Designing a nanobody against a bacterial lytic transglycosylase

A binder for this site, on a lytic transglycosylase from Alphaproteobacteria, faced a mixed chemical problem. The surface was mostly helical, with nonpolar side chains lying among arginines and acidic residues. Covering nonpolar groups is generally favorable, but taking water away from their charged neighbors is costly unless they find new partners.

The target sequence was: MIANLLSLVFIALQAAPGATDAAPPASAAVQTPSPLPADQQGALRCSAAFALIADRQRQGDEAALAYPPLGERGREFFVQSGARLMDDAGLTRETIALRMRVEANRILEEGSLDEIMPPCLLLLEASGL

The starting nanobody, 120 residues long, was: EVQLVESGGGLVQPGGSLTLSCAASGSVSSIISMAWYRQAPGKKRELVAEIWNFGLTFYMDSVKGRFTISRDNAKNSVYLQMNSLRAEDTAVYYCAAFVIITRNKGELHWGQGTLVTVSS

Structure prediction before any mutation:
């Protein structure tokens, strides 16, 4: 601590985990994205929900297995929705990836996964996937 | 405690290839996505490629067609095949994993990084 490399690393030059002297921070410096229109935000939220359910299904979670299998269908829903997001909102693939992680974490923190799955499944069925 | 260990970095000539590997260990039952980031000196860290549990992939524009991310769920591992390497690909490459820690919390965990140097 004293032998500080840390005092030097309090400067903007210390951006990356594992760079040198400080223990790397567990998180990246990530800017919160601006809000999307409700329909685009909803498509991202459903895509994140499908990824979370698919993970639980892979692990044999009994409640998750009561939903339809979502590994392939959830991926295809996101591919379809992501193309629309790039066209309509002008988002890059990197920004969409960030927004997916943010949405997944929000769902977990809110505890809202089971609440949002029924409307998300209706949207999935309406999309023909 | 999730730990990510990268390997496969090194020195390579322009036009060459490398494969980066990252293995996750510890409490790894719920890895939702795995990714590679890179940071060149004096630059911000940037997402290179990411792969989600259902197979969805993302690539930054400058590596698309040259880099391929893949995932082996049985081994909790992610790979980055890097072909047609260029000097601008020189960076420290970091593995990252978005992991479910508890029913109500996900976290992004980072590896220590592996250096890739592309130079003649």
């Amino acid at each position: 601590m004293i032998a500080n490399l840390l005092s030097l690393v309090f400067i903007a030059l210390q951006a990356a985990p594992g760079a040198t002297d400080a223990a790397p921070p567990a998180s990246a410096a990530v800017q919160t994205p601006s809000p999307l229109p409700a329909d685009q935000q909803g498509a991202l939220r459903c895509s994140a929900a499908f990824a979370l359910i698919a993970d639980r299904q892979r692990q044999g979670d009994e409640a998750a297995l009561a939903y339809p299998p979502l590994g392939e269908r959830g991926r295809e829903f996101f591919v379809q929705s992501g193309a629309r997001l790039m066209d309509d909102a002008g988002l890059t693939r990197e920004t969409i990836a960030l927004r997916m992680r943010v949405e997944a974490n929000r769902i977990l923190e809110e505890g809202s996964l089971d609440e949002i799955m029924p409307p998300c499944l209706l949207l999935l069925e309406a999309s023909g996937l | 405690e999730v730990q990510l260990v990268e390997s496969g970095g090194g020195l390579v000539q322009p036009g060459g290839s490398l494969t980066l590997s990252c293995a996750a260990s510890g409490s790894v039952s719920s890895i939702i996505s795995m990714a590679w980031y890179r940071q060149a000196p004096g630059k911000k860290r940037e997402l290179v490629a990411e792969i989600w549990n259902f197979g969805l992939t993302f690539y930054m524009d400058s590596v698309k067609g040259r880099f391929t991310i893949s995932r082996d769920n049985a081994k909790n591992s992610v790979y980055l095949q890097m072909n047609s390497l260029r000097a601008e690909d020189t960076a420290v490459y970091y593995c990252a994993a978005f992991v479910i820690i508890t029913r109500n919390k996900g976290e992004l965990h980072w590896g220590q990084g592996t250096l890739v140097t592309v130079s003649s």

However plausible, the structures and binding effects described here were computed predictions, never measurements. Numbering is sequential along each chain and follows no antibody scheme. Every mutation was in the nanobody, in one of its binding loops (CDR1, CDR2 and CDR3). Each candidate was built on the running best, initially the starting design, and compared with it.

The first candidate was Phe58→Tyr in CDR2, where the phenylalanine lay against target Phe78, Arg93, Ile96 and Ala97. Predicted binding was far weaker. The complex could not be modelled reliably, but the added hydroxyl may have been hard to bury in such nonpolar surroundings.

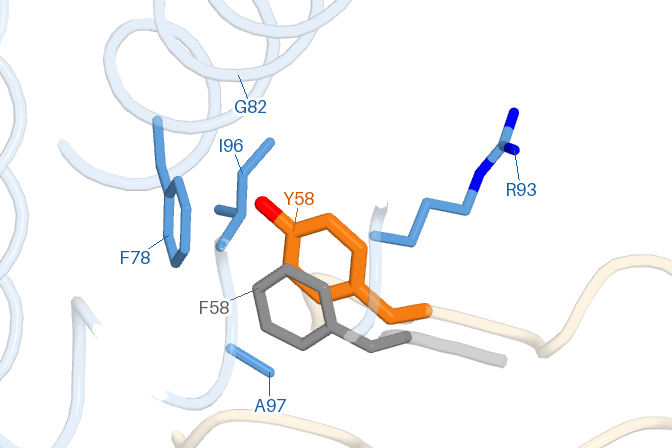
Phe58→Tyr near target Phe78, Arg93, Ile96 and Ala97, with the old side chain gray, the new one orange and target residues blue. Here and below, any dashes link polar atoms that lie close in one sampled model; the text counts only contacts that most of the models share.

Trp52→Leu replaced a CDR2 ring that rested on target Ala51, Met100 and Arg101. The mutation was predicted to be very harmful, and no dependable binding geometry emerged. Leucine is also hydrophobic, but probably could not span the surface covered by the broad indole.

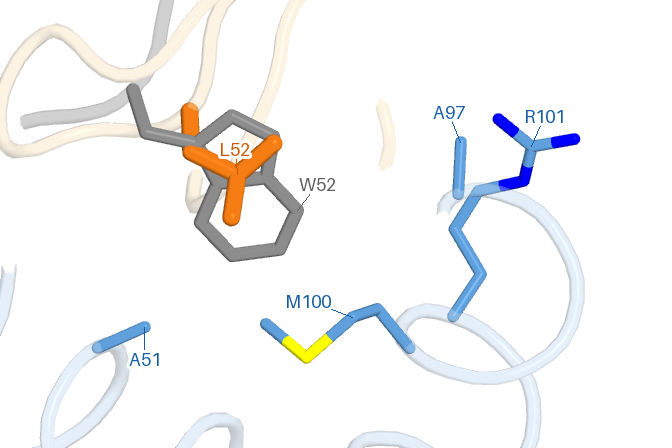
Trp52→Leu beside target Ala51, Ala97, Met100 and Arg101.

Asn53→Ile + Leu108→Ile changed two loops. In CDR2, Asn53 hydrogen-bonded to the backbone of target Ala51, while the nanobody's Leu108, in CDR3, only grazed target Ala26 and Arg101. Predicted binding was weaker. Ile108 packed against target Arg101, but Ile53 made only faint contacts, and the nanobody shifted, losing the bond from its Phe54 backbone to target Arg75. Lost hydrogen bonding was a plausible cause, though neither mutation was tested alone.

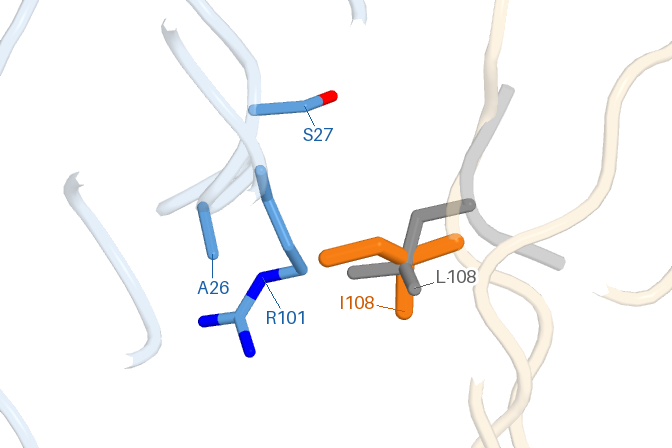
The nanobody's Leu108→Ile near target Ala26, Ser27 and Arg101.

Phe98→Trp enlarged a CDR3 ring lying on target Arg101, Ala104 and Asn105. It was predicted to be harmless but no improvement, and was not kept. Tryptophan also reached target Leu108, while the nanobody moved and its Phe58 came off target Arg93. Gains and losses may have cancelled.

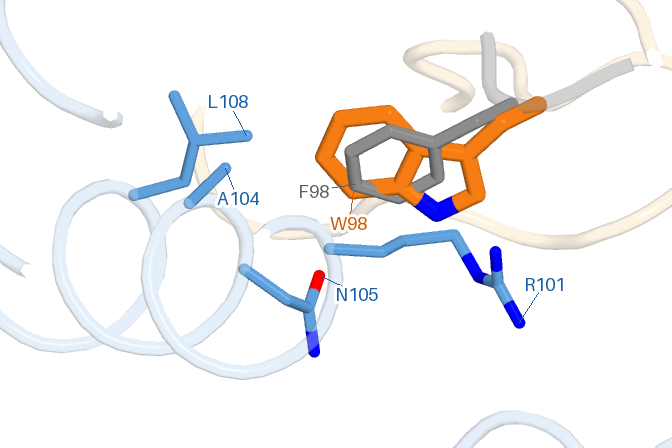
Phe98→Trp with target Arg101, Ala104, Asn105 and Leu108.

Trp52→Ala returned to the tryptophan on target Ala51, Met100 and Arg101. Predicted binding was much weaker, with no trustworthy placement of the nanobody. Together with the leucine result, this suggested that the position needed a large, flat side chain.

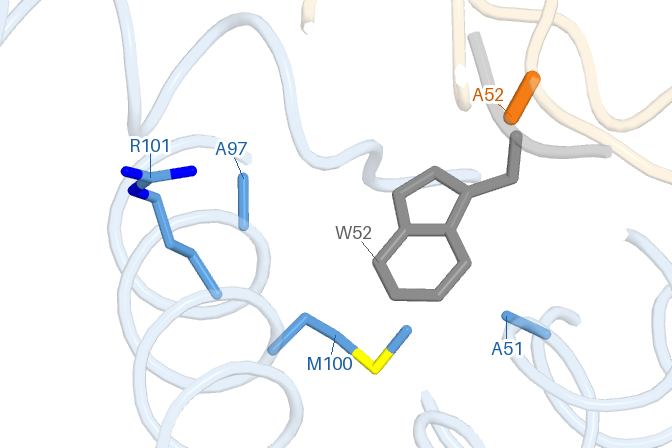
Trp52→Ala beside target Ala51, Ala97, Met100 and Arg101.

Gly55→Glu added an acid where CDR2 just brushed target Arg75. Predicted binding was essentially unchanged, so glycine stayed. The glutamate found no lasting partner and probably remained in water. Placing opposite charges near each other does not guarantee a salt bridge.

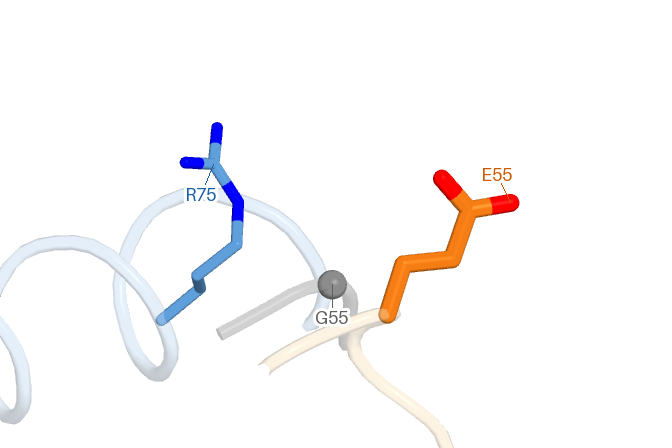
Gly55→Glu near target Arg75.

Ser30→Phe altered a CDR1 serine that hydrogen-bonded to target Asp55 and Gln59. This was predicted to be severely harmful. There was no reliable structure to inspect, but a bulky ring without a hydroxyl presumably suited this polar spot poorly.

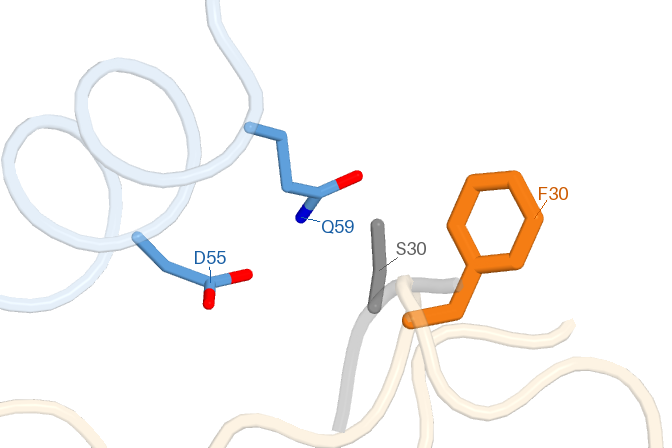
Ser30→Phe with target Asp55 and Gln59.

Asn104→Arg changed a CDR3 residue whose backbone hydrogen-bonded to the backbone of target Glu109. Predicted binding was far stronger, and this candidate became the running best. Arginine preserved that link and added side-chain hydrogen bonds to the backbone of target Leu108 and Glu109. Its long reach probably let it engage exposed carbonyl oxygens near the helix end, which suit a positively charged donor.

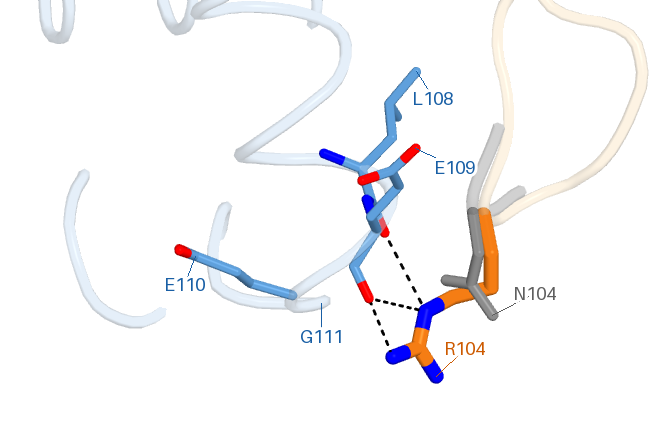
Asn104→Arg with target Leu108, Glu109, Glu110 and Gly111.

Ile32→Val trimmed one carbon from a CDR1 side chain nestled against target Leu52 and Asp55. The mutation was predicted to be very harmful. Valine lost Leu52 and scarcely reached Asp55. The nanobody's Asn53 also switched its hydrogen bond from target Ala51 to Asp55, and its Arg71 approached the like-charged target Arg58. Isoleucine's extra length apparently helped seat this whole region.

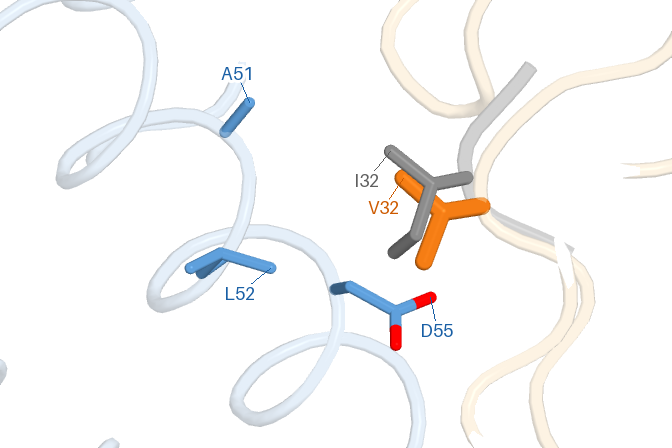
Ile32→Val beside target Ala51, Leu52 and Asp55.

Asn53→Ser + Leu56→Gly shrank two CDR2 residues, the first bonded to the backbone of target Ala51 and the second resting on target Phe78. The pair was predicted to be helpful and joined Arg104 in the running best. Ser53 kept the bond and packed against target Asp55. Gly56 made little contact, but the nanobody shifted so that its Trp52 and Phe54 met target Phe78 and its Tyr59 backbone bonded to target Arg93. Smaller residues may have let the rings settle closer, although the credit could not be divided between the mutations.

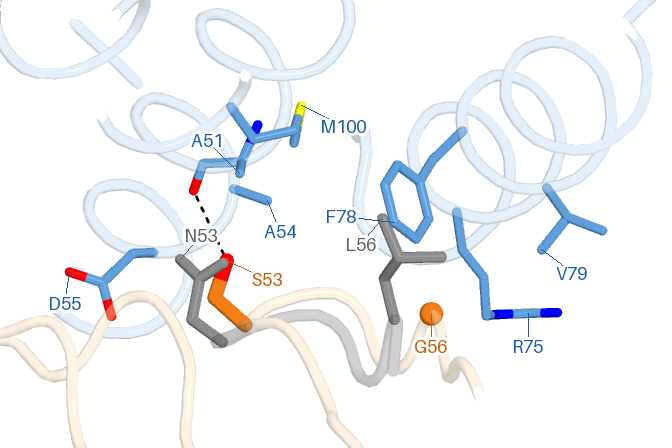
Asn53→Ser + Leu56→Gly near target Ala51, Asp55, Arg75 and Phe78.

Ile100→Phe enlarged a CDR3 residue in light contact with target Leu52 and Leu108. Predicted binding was much weaker. The ring packed against both leucines, but the nanobody's Ser53 lost its bond to target Ala51. The bulk may have disturbed the neighboring fit, though the contacts did not fully explain so large a loss.

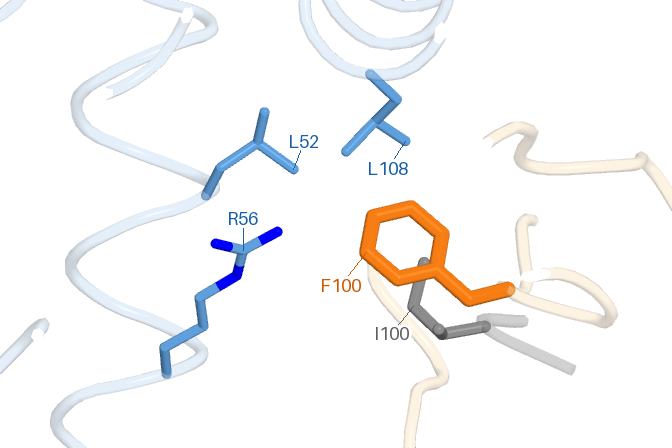
Ile100→Phe with target Leu52, Arg56 and Leu108, the earlier nanobody overlaid on the new pose.

Gly56→Tyr put a ring where glycine skimmed target Arg75 and Phe78. The change was predicted to be harmless, without benefit, and was not carried forward. Tyrosine lay against target Arg75, Phe78 and Val79, but the nanobody moved, and its Ser29, Ser30 and Ser53 lost hydrogen bonds. The added packing seemed to be offset by those losses.

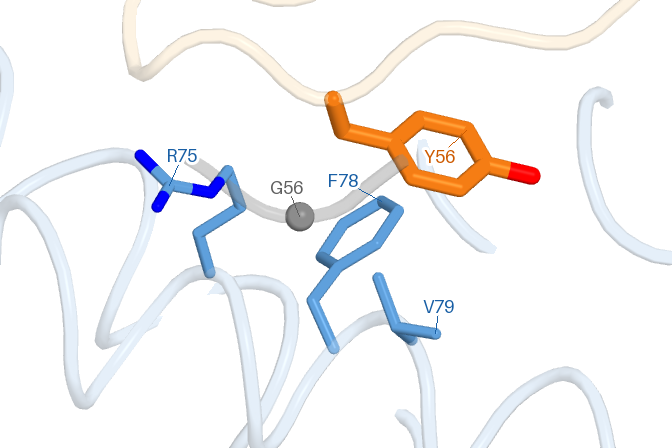
Gly56→Tyr beside target Arg75, Phe78 and Val79.

Ser53→Asp + Arg103→Lys replaced the serine touching target Ala51 and Asp55, along with a CDR3 arginine close to the like-charged target Arg56. Together they were predicted to be highly harmful. Asp53 formed a salt bridge with target Arg58 but lost the Ala51 bond and sat near the negative Asp55, which also lost its bond to nanobody Ser30. Lys103 made only glancing contacts. Repulsion between the acids was a likely contributor, though the lysine could not be ruled out.

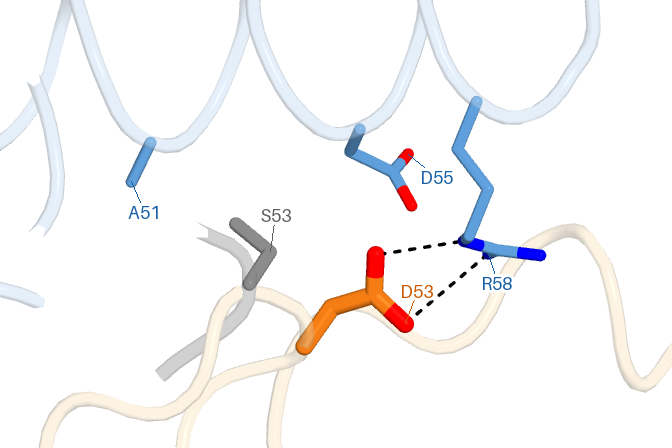
Ser53→Asp with target Ala51, Asp55 and Arg58.

Gly106→Leu added a side chain where the CDR3 backbone hydrogen-bonded to target Asn105. Predicted binding weakened. Leucine packed against target Ala104, Asn105 and Leu108, but the backbone bond disappeared, and nanobody Phe98 lost its packing with Ala104 and Asn105. The leucine probably took up too much room.

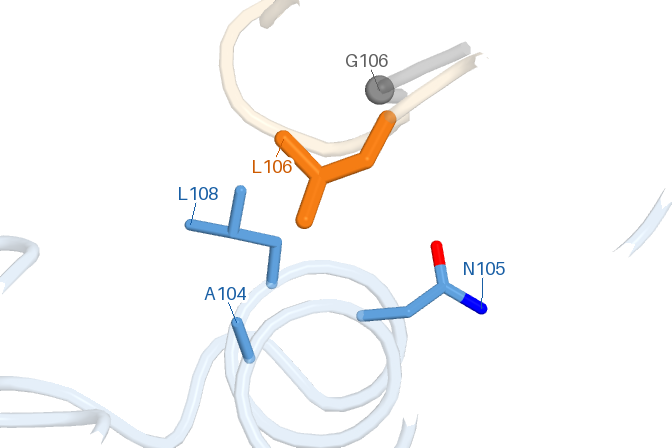
Gly106→Leu with target Ala104, Asn105 and Leu108, the earlier nanobody overlaid on the new pose.

Ser30→Asp introduced a charge at the serine bonded to target Asp55 and Gln59. It was predicted to be harmful. Aspartate still bonded to Gln59 but now faced Asp55 with a like charge. As with phenylalanine here, the loss of a small hydrogen-bond donor probably mattered.

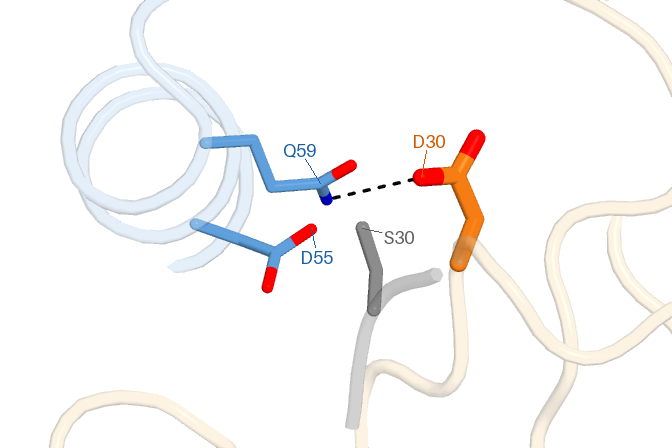
Ser30→Asp with target Asp55 and Gln59.

Lys105→Phe changed a CDR3 residue that only brushed target Asn105 and Leu108. Predicted binding was weaker. The ring touched the same residues just as lightly, so the contacts offered no clear explanation.

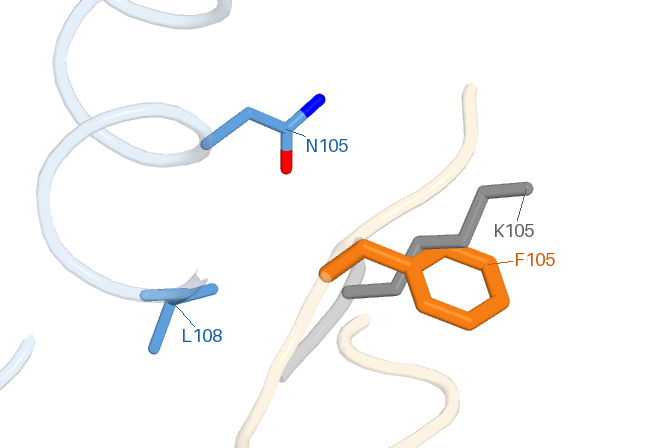
Lys105→Phe near target Asn105 and Leu108, the earlier nanobody overlaid on the new pose.

Gly106→Ala added a methyl group to the glycine whose backbone bonded to target Asn105. This was predicted to be helpful, and the candidate became the running best. Unlike leucine, alanine retained the bond, and nanobody Ile100 now packed against target Leu108. Alanine may have steadied the loop without crowding it.

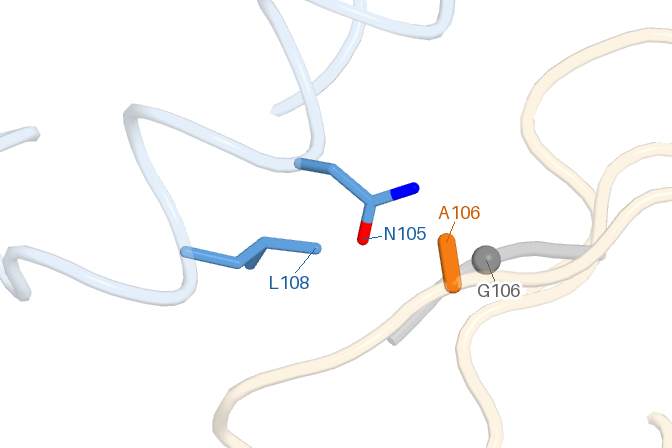
Gly106→Ala beside target Asn105 and Leu108.

Phe54→Asn replaced a CDR2 ring surrounded by target Phe50, Ala51, Gly71, Gly74, Arg75 and Phe78. Predicted binding was far weaker. Asparagine packed only against Arg75, and presumably left vacant a largely nonpolar hollow where the target's glycines made room for a ring.

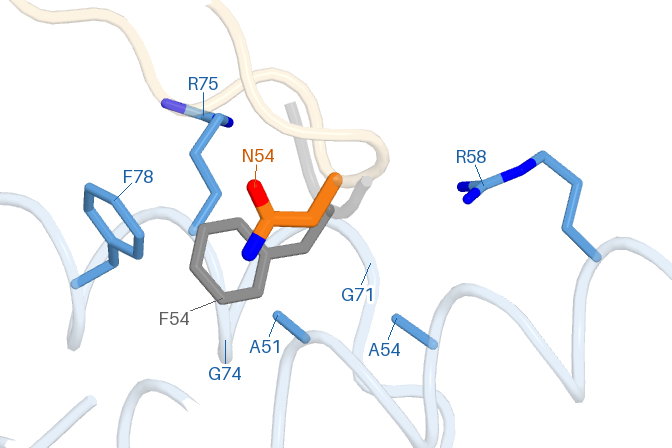
Phe54→Asn among target Ala51, Gly71, Gly74, Arg75 and Phe78.

The best design overall carried Asn53→Ser + Leu56→Gly + Asn104→Arg + Gly106→Ala. Its predicted binding was far stronger than that of the starting nanobody, and its interface was modelled with confidence.

Its sequence was: EVQLVESGGGLVQPGGSLTLSCAASGSVSSIISMAWYRQAPGKKRELVAEIWSFGGTFYMDSVKGRFTISRDNAKNSVYLQMNSLRAEDTAVYYCAAFVIITRRKAELHWGQGTLVTVSS

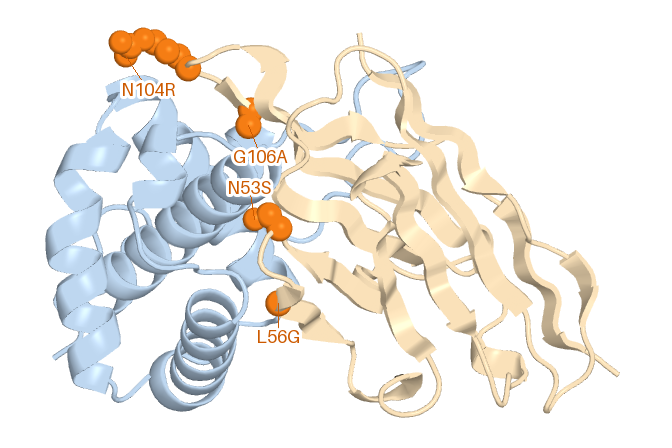
The final complex, with the target pale blue, the nanobody pale orange and side chains that differ from the start as orange spheres.

The predictions favored a binder with an aromatic core in CDR2, where Trp52, Phe54 and Phe58 gathered around target Phe78 and its neighbors, supported by the full length of Ile32 against target Leu52. Beside target Asp55, they favored small, neutral hydrogen-bond donors at nanobody positions 30 and 53, with Ser53 tested alongside a glycine at 56, a position that also tolerated tyrosine. In CDR3, they favored arginine at 104 to reach the target backbone at Glu109, and alanine at 106, small enough to preserve the backbone bond to target Asn105.

They disfavored shrinking the core rings or making them more polar, placing acids next to target Asp55, and putting bulky nonpolar groups at nanobody positions 30, 105 and 106 or a ring at 100. Extra packing from a larger side chain brought no predicted gain when it cost hydrogen bonds that were already in place.